The target is the GIY-YIG domain of UvrABC system protein C from Synechococcus sp.: AEPGCYLMRDGDDRILYVGKSKTLRSRVRSYFRSRHDLSPRIRLMTRQVCEIEFIVTDSEAEALALESNLIKNHQPHFNV

The starting binder is an antibody Fv: VH: EVTLKESGPALVKPTQTLTLTCTFSGFSLSTRRMRAGWIRQPPGKALEWLANIKWNDVKFYNPSLKNRLTISKDTSKNQVVLTMTNMDPVDTATYYCARAKARAFAVWGQGTMVTVSS VL: DIQMTQSPSSLSASVGDRVTITCLASEDILFLVAWYQQKPGKAPKLLIYATRNLESGVPSRFSGSGSGTDYTLTISSLQPEDFATYYCQQTLQYPLTFGGGTKVEIK

The two are predicted to dock like this:
């Protein structure tokens, strides 16, 4: 298990979405394999993704705090 | 339209330091977010990534060449510069600069051939 | 480091043929692959990024597909101007790595 955050970016280095997971690579893969389960907004986002950055944390608590700070600081277009 | 042009010496002696300059046209490094990189290609061989630099001065290097490479930018001259120390004949290649799209390379310079020979 | 293995290393095909080039990554690259075309004496040209997104100005006969470790570039109807060497590149992580290339020759 790899707790942490993932940042999805477009081709111009803009952050599209920030999320957290206990299993980073498995979580990110799900955005691209199960299109039927994705909302139209998230499908639009995934078509723009050109880069995925992983930030591994020591704990789920740290991942939650990091996610909150990243969303606050960057206000990614696709985060609600 | 964005174009890039590499400049530097065509011939370098072993052990010397190579300095290559990539000049951007149609794009201002001082006012636009961008990433740039350097890639080389020995004659008849595959592409090899060397280094990337981001607009915020974050840098990435090929670890097989880490201690030999320095990438920098000069926004006032609209240039990205690569320095490679301790050149060896195996470093003979065409050197390309490119504007990155994330971690792919969307716009390439024409390349400059660098021969390393005594 | 992620190794990219391209196959075949070369192929010959006729104008109009469907051509498929395969790239195998040594580990899952999460759909983050790019494809380049390089003609003799010229710089590479980006064709496709993130598996299937065509770069602006690239003809629609070029397409990309794949998942996990296996990725494919397809030219649906080979044209004379498609004589070139093609490279894949994983864009998931540093160091960035390219496949060994596939030379496409027109019969």
């Amino acid at each position: 298990a790899e707790p942490g955050c993932y940042l999805m970016r477009d081709g111009d280095d803009r952050i599209l979405y920030v999320g957290k997971s206990k299993t980073l690579r498995s979580r990110v893969r799900s955005y691209f394999r199960s299109r039927h389960d994705l909302s139209p907004r998230i499908r639009l986002m995934t078509r723009q993704v050109c880069e995925i950055e992983f930030i591994v944390t020591d704990s789920e608590a740290e991942a939650l705090a990091l996610e909150s700070n990243l969303i606050k600081n960057h206000q990614p277009h696709f985060n609600v | 339209e964005v174009t890039l042009k590499e400049s530097g010496p065509a011939l370098v002696k072993p052990t010397q330091t190579l300095t290559l300059t990539c000049t951007f046209s149609g794009f201002s490094l001082s006012t636009r977010r961008m990433r740039a990189g350097w890639i080389r290609q020995p004659p008849g061989k595959a592409l090899e990534w060397l280094a990337n630099i981001k607009w915020n001065d974050v840098k990435f290097y090929n670890p097989s060449l880490k201690n030999r490479l320095t990438i920098s930018k000069d926004t006032s001259k609209n240039q990205v510069v690569l320095t490679m120390t301790n050149m060896d004949p195996v470093d003979t290649a065409t050197y390309y600069c490119a504007r990155a799209k994330a971690r792919a390379f969307a716009v390439w310079g024409q390349g400059t051939m660098v021969t390393v020979s005594s | 480091d992620i190794q990219m293995t391209q196959s075949p290393s070369s192929l010959s095909a006729s104008v109009g043929d469907r051509v498929t080039i395969t790239c195998l990554a040594s580990e899952d690259i999460l759909f983050l692959v790019a494809w380049y075309q390089q003609k003799p004496g010229k710089a590479p040209k980006l064709l496709i990024y993130a598996t299937r997104n065509l770069e602006s100005g690239v003809p629609s006969r070029f397409s990309g597909s794949g998942s996990g470790t296996d990725y494919t570039l397809t030219i649906s109807s080979l044209q004379p101007e498609d004589f070139a060497t093609y490279y894949c590149q994983q864009t998931l992580q540093y160091p960035l790595t390219f496949g060994g290339g596939t030379k496409v020759e027109i019969k």

Residues are numbered sequentially along each chain, not by an antibody convention. Every structure and every effect on binding described here is computed, and none is measured.

The site includes a helix bearing target R25, V28, R29 and F32, strands bearing R9 and C50 through E53, and a loop with G11, D12 and D13. At the start, the heavy chain faces the acidic residues: heavy-chain R35 forms salt bridges with target D13 and E51, and heavy-chain R103 also pairs with E51. The light chain covers the helix and the nonpolar target residues C50, I52 and F54. Each trial alters the best design so far, called the incumbent, and is compared with it.

What does heavy-chain K101N do, given that this CDR-H3 lysine rests against target G11? It is predicted to destabilize the complex, so the starting design remains the incumbent. The asparagine only grazes G11. It is probably too short to cover the loop, and it gives up a positive charge near target D12 and D13.

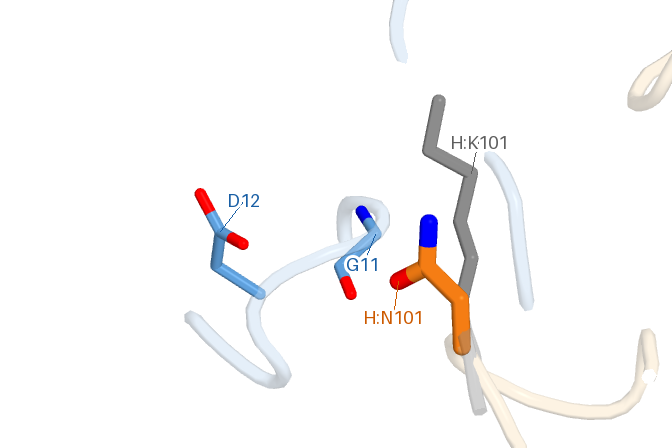
Heavy-chain K101N beside target G11 and D12, with the old side chain gray, the new one orange and target residues blue. Dashes in these pictures mark polar contacts in a single prediction; the discussion ignores those that don't recur across predictions.

What about light-chain D28K with light-chain T91F? The CDR-L1 aspartate forms a salt bridge with target R29, while the CDR-L3 threonine just brushes target C50. Predicted binding is far weaker, and neither replacement is kept. The variant cannot be placed reliably on the target, so its contacts are unknown. Lysine may repel R29, or phenylalanine may crowd the interface.

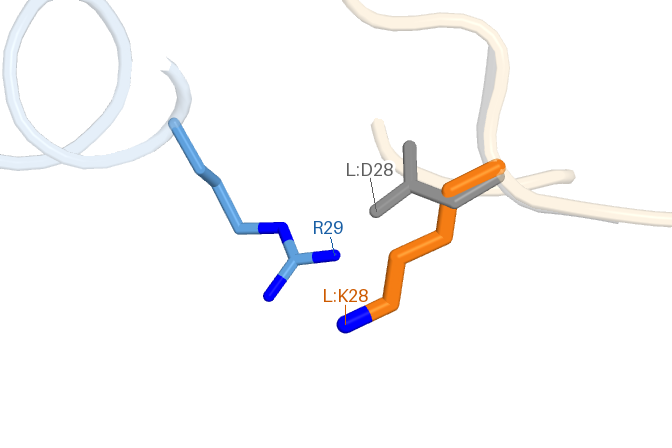
Light-chain D28K near target R29, with the variant superimposed on the earlier design's pose.

And if the same aspartate, the partner of target R29, is replaced alone, as light-chain D28I? Predicted binding is about the same, and the incumbent stays. Isoleucine hardly reaches R29, which suggests that the salt bridge is worth little overall. An ion pair often barely repays the cost of drawing its charges out of water.

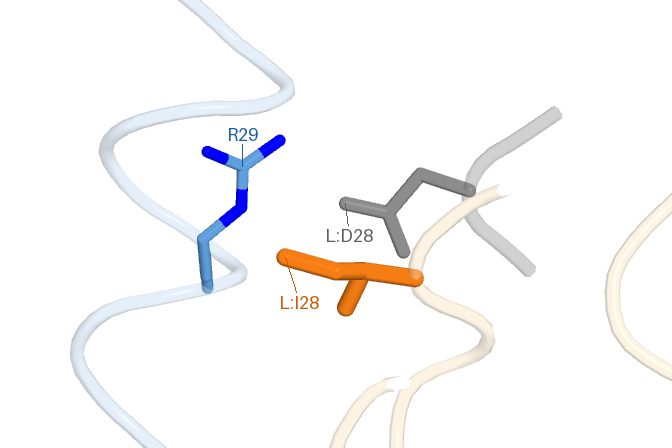
Light-chain D28I beside target R29.

How does light-chain L30M fare, in place of a CDR-L1 leucine that lies against target F54? It is predicted to stabilize the complex, and the variant becomes the incumbent. Methionine settles against target V28, R29 and F32, and light-chain D28 now packs against R29 as well. A flexible, unbranched side chain seems to fit this face of the helix better than a branched one.

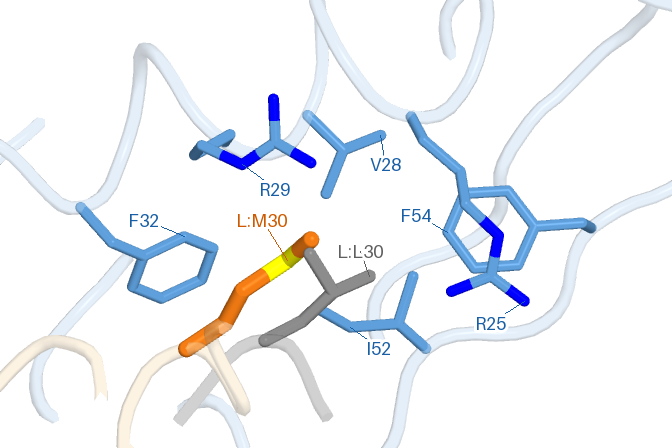
Light-chain L30M among target R25, V28, R29, F32, I52 and F54.

What follows from combining heavy-chain R33D and R35N with light-chain D28Q and Y49M? In CDR-H1, R33 skims target D13, while R35 bridges to target D13 and E51 despite the nearby positive charge of target R9. Light-chain D28 pairs with target R29, and light-chain Y49, in the framework, leans on target C50.

This variant is expected to be a much weaker binder and is set aside. Heavy-chain N35 holds no steady contact, and heavy-chain D33 still only skims D13. Light-chain Q28 and M49 keep their packing, though glutamine cannot form the salt bridge. Stripping positive charge from opposite an acidic patch is a plausible cause, but no single replacement can be blamed.

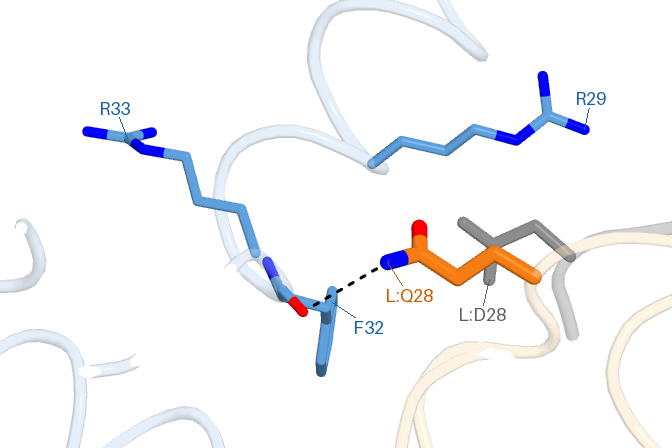
Light-chain D28Q with target R29, F32 and R33.

Does heavy-chain R33L with light-chain D28P help or hurt? The arginine sits at the edge of target D13, and the aspartate both packs and pairs with target R29. The combination is expected to hurt, so the incumbent stands. Leucine lies against D13 and proline against R29, neither offering a complementary charge. Heavy-chain R103 also loses a hydrogen bond to the backbone of target I52, and light-chain R52 comes close to the similarly charged target R35. Any of these could contribute, as could proline's constraint on the loop.

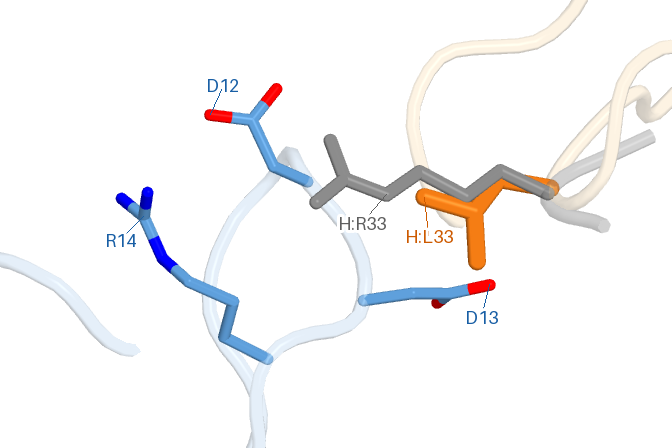
Heavy-chain R33L near target D12, D13 and R14.

What should we expect from light-chain E27D and F31V, both in CDR-L1? The glutamate has no lasting target contact, and the phenylalanine meets target F32. By the model, the variant is more likely to bind, and it takes over as the incumbent. Aspartate is no more engaged than glutamate, and valine still meets F32, so the contacts do not explain the gain.

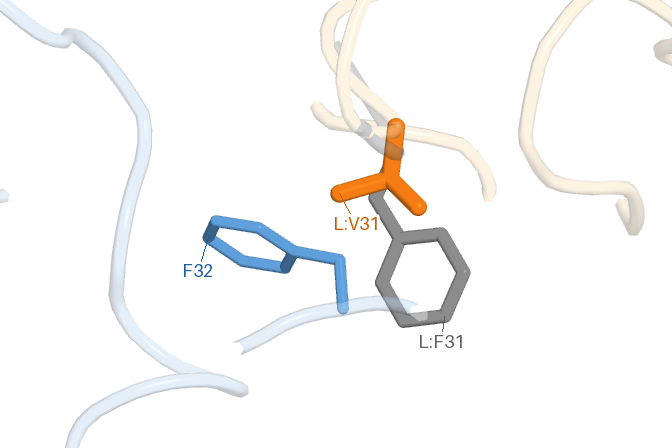
Light-chain F31V against target F32.

What happens when light-chain D27E restores the glutamate, together with light-chain M30F? The aspartate has no steady partner, while the methionine in this incumbent touches target V28, F32, I52 and F54. Predicted binding is weaker, and both replacements are dropped. The ring keeps those neighbors and adds target R25 and R29, and the glutamate grazes R25. Light-chain A50, however, leaves target C50. A rigid ring may shift the surrounding fit, and touching more residues need not mean fitting better.

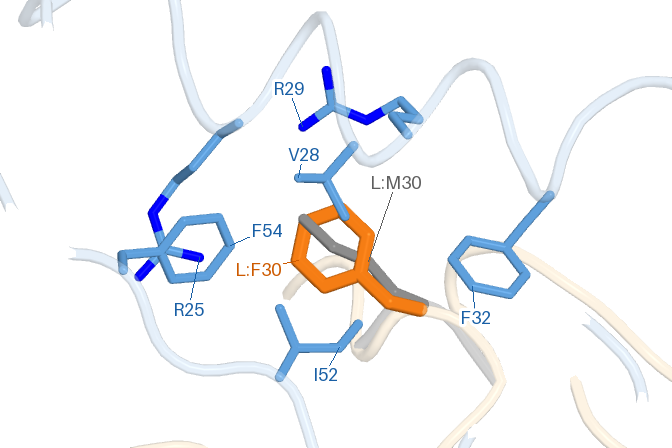
Light-chain M30F among target R25, V28, R29, F32, I52 and F54.

Where does heavy-chain A104F lead when joined by light-chain V31F, E55F and Q93D? The valine contacts target F32. The others, heavy-chain A104 in CDR-H3, light-chain E55 in CDR-L2 and light-chain Q93 in CDR-L3, have no steady target contact in the incumbent.

The result is expected to be a stronger binder, and all four replacements carry forward. Heavy-chain F104 reaches target C50, and light-chain D93 forms a salt bridge with target R25. The restored light-chain F31 meets target F32, while light-chain F55 finds no lasting partner. Elsewhere, heavy-chain K101 trades its contact with target G11 for a salt bridge to D12, heavy-chain A102 gains target E51, and light-chain L92 gains target I52, although light-chain A50 loses C50. Added nonpolar cover and matched charges probably both matter, but the credit belongs to the set.

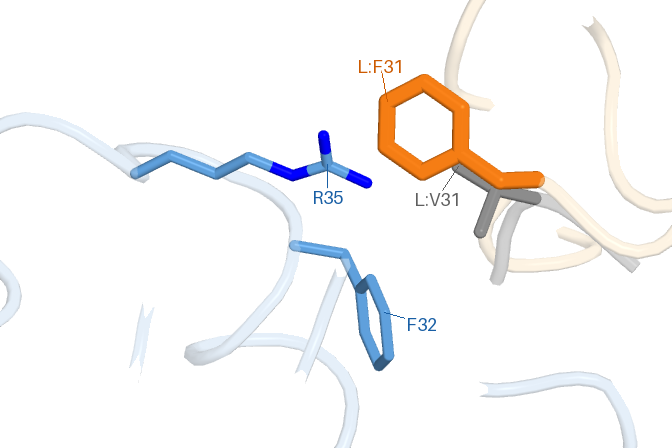
Light-chain V31F with target F32 and R35.

How does this incumbent respond to heavy-chain R33G and A102P plus light-chain M30F and D93Q? Heavy-chain R33 now has no steady partner, and A102 lies against target C50 and E51. Light-chain M30 covers target V28, R29 and F32, and light-chain D93 pairs with target R25.

The set is predicted to destabilize the complex greatly and is not kept. Glycine brushes target D12 and D13, and proline adds target G11 to the alanine's contacts. Phenylalanine spreads to target R25, I52 and F54 but leaves F32, glutamine scarcely reaches R25, and light-chain L92 loses I52. The missing salt bridge and altered packing may outweigh a new bridge from heavy-chain K54 to target D13.

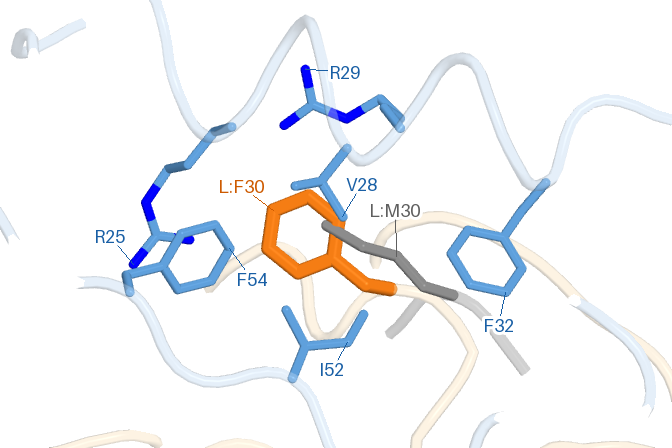
Light-chain M30F with target R25, V28, R29, F32, I52 and F54.

What is the effect of heavy-chain W55V? This CDR-H2 tryptophan hydrogen-bonds to target D13 in the starting design but only brushes it in the incumbent. Predicted binding is essentially unchanged, and tryptophan stays. Valine makes no steady contact, so the large ring appears to contribute little at this stage.

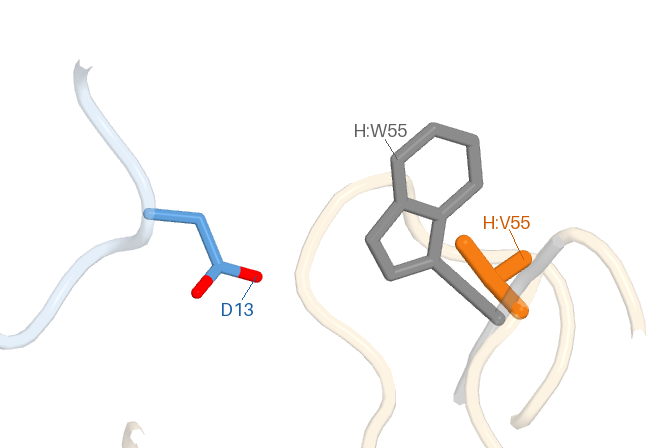
Heavy-chain W55V near target D13.

And heavy-chain R103Y, at a CDR-H3 arginine that both lies along target E51 and forms a salt bridge with it? The model makes this variant less likely to bind, and the incumbent holds. Tyrosine preserves the packing but not the ion pair. Heavy-chain A102 also loses E51, light-chain L92 loses target I52, and light-chain R52 approaches target R35. Because the replacement is made alone, it is good evidence that arginine suits this position, probably through its charge.

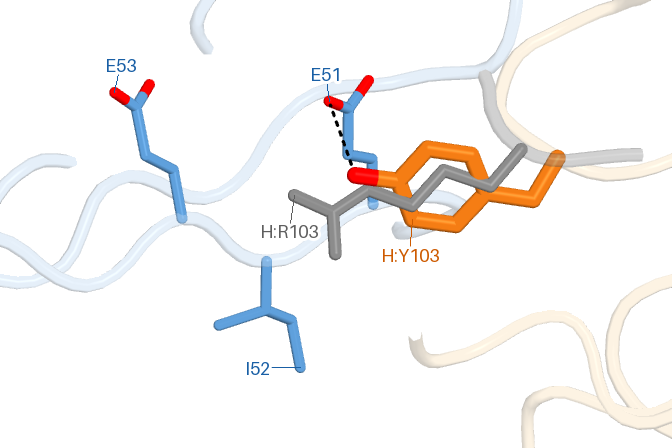
Heavy-chain R103Y beside target E51, I52 and E53.

What comes of pairing heavy-chain R33G with light-chain M30Y? The arginine has no regular contact, and the methionine sits on target V28, R29 and F32. The pair is expected to hurt badly and is discarded. Glycine just grazes target D13, while tyrosine keeps V28 and R29 and exchanges F32 for target I52 and F54. Light-chain L92 loses I52, and light-chain D93 loses its bridge to target R25. The ring may be displacing CDR-L3, although glycine could also loosen CDR-H1.

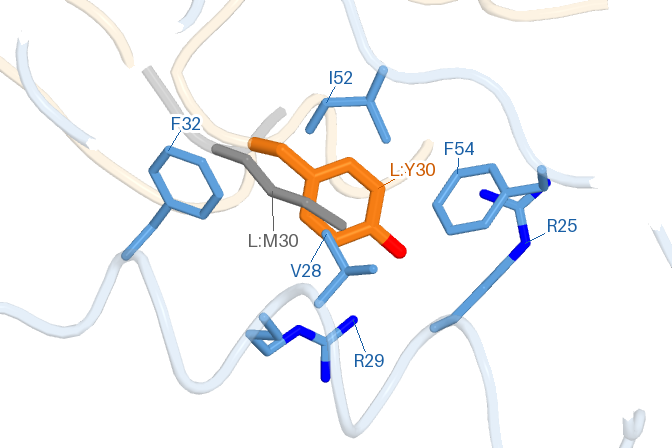
Light-chain M30Y among target R25, V28, R29, F32, I52 and F54.

What if light-chain M30Y comes instead with light-chain D27Q and D93E and heavy-chain K101H? The methionine again starts on the target helix, light-chain D27 skims target R29, light-chain D93 pairs with target R25, and heavy-chain K101 pairs with target D12.

Predicted binding is far weaker, leaving the incumbent in place. Tyrosine contacts target V28, R29, F32 and I52, and glutamate keeps the bridge to R25. Histidine loses D12 and only brushes target G11, glutamine has no steady contact, and light-chain D28 stops packing against R29. Light-chain R52 again nears target R35. The lost ion pair and the bulky ring are both reasonable suspects.

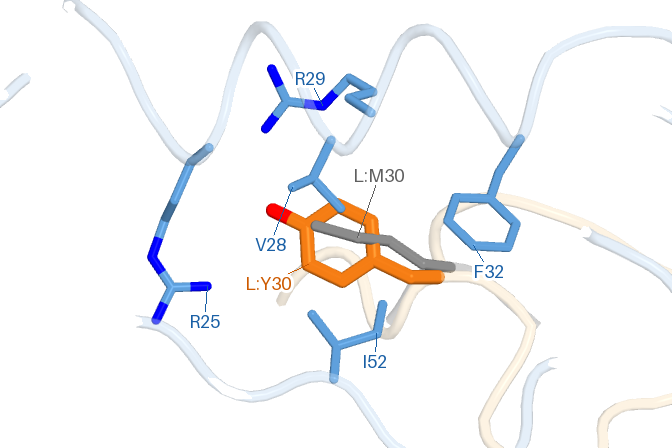
Light-chain M30Y with target R25, V28, R29, F32 and I52.

How do light-chain M30F and L32V behave together? In CDR-L1, the methionine rests on target V28, R29 and F32, and the leucine on target C50 and I52. By the model, this variant is much less likely to bind, and it is not adopted. Phenylalanine contacts target R25, V28, R29 and F54, while valine makes only glancing contact with C50 and E51. Heavy-chain A102 and light-chain D28 lose their packing against target E51 and R29, respectively. The likely picture is too much bulk at the helix and too little reach at the strand.

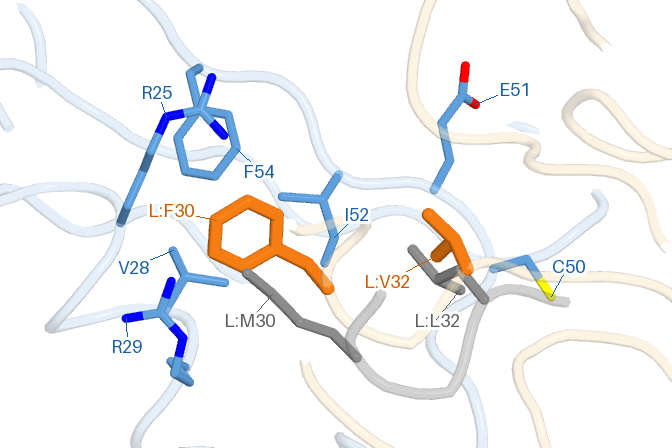
Light-chain M30F and L32V among target R25, V28, R29, C50, E51, I52 and F54.

The best design overall is the incumbent left by the ninth trial: VH: EVTLKESGPALVKPTQTLTLTCTFSGFSLSTRRMRAGWIRQPPGKALEWLANIKWNDVKFYNPSLKNRLTISKDTSKNQVVLTMTNMDPVDTATYYCARAKARFFAVWGQGTMVTVSS VL: DIQMTQSPSSLSASVGDRVTITCLASDDIMFLVAWYQQKPGKAPKLLIYATRNLFSGVPSRFSGSGSGTDYTLTISSLQPEDFATYYCQQTLDYPLTFGGGTKVEIK

It differs from the start by heavy-chain A104F and light-chain E27D, L30M, E55F and Q93D. It is expected to be a far stronger binder than the starting design, and its interface is modelled with confidence.

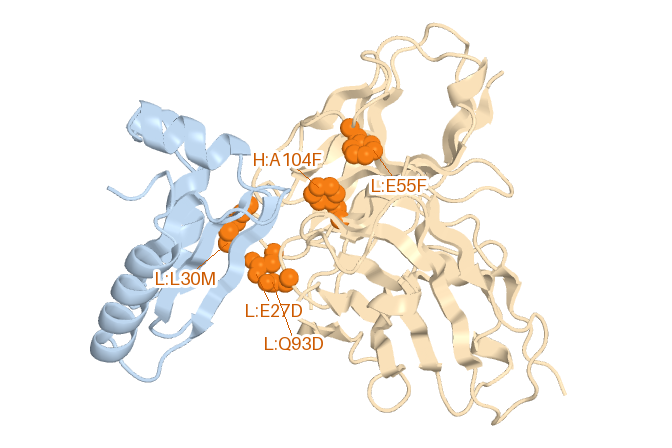
The whole final complex, with the target pale blue, the binder pale orange and side chains that differ from the start as orange spheres.

What, then, does this target want from a binder? The predictions favor positive side chains opposite its acidic residues: heavy-chain R35 at target D13 and E51, heavy-chain K101 at D12, and heavy-chain R103 at E51, the latter two supported by single replacements. On the helix they favor a flexible methionine at light-chain 30 and a nonpolar residue at light-chain 31. The best design also sets light-chain D93 against target R25 and covers target C50 and I52 with heavy-chain A102 and F104 and light-chain L32, Y49 and L92, though none of these is tested alone. Light-chain 28 tolerates isoleucine, and heavy-chain 55 tolerates valine.

The predictions argue against removing the heavy-chain charges that pair with the target, and against combinations that shorten light-chain L32 or put lysine or proline at light-chain 28. They also disfavor every variant with an aromatic ring at light-chain 30, although that ring always comes with other replacements.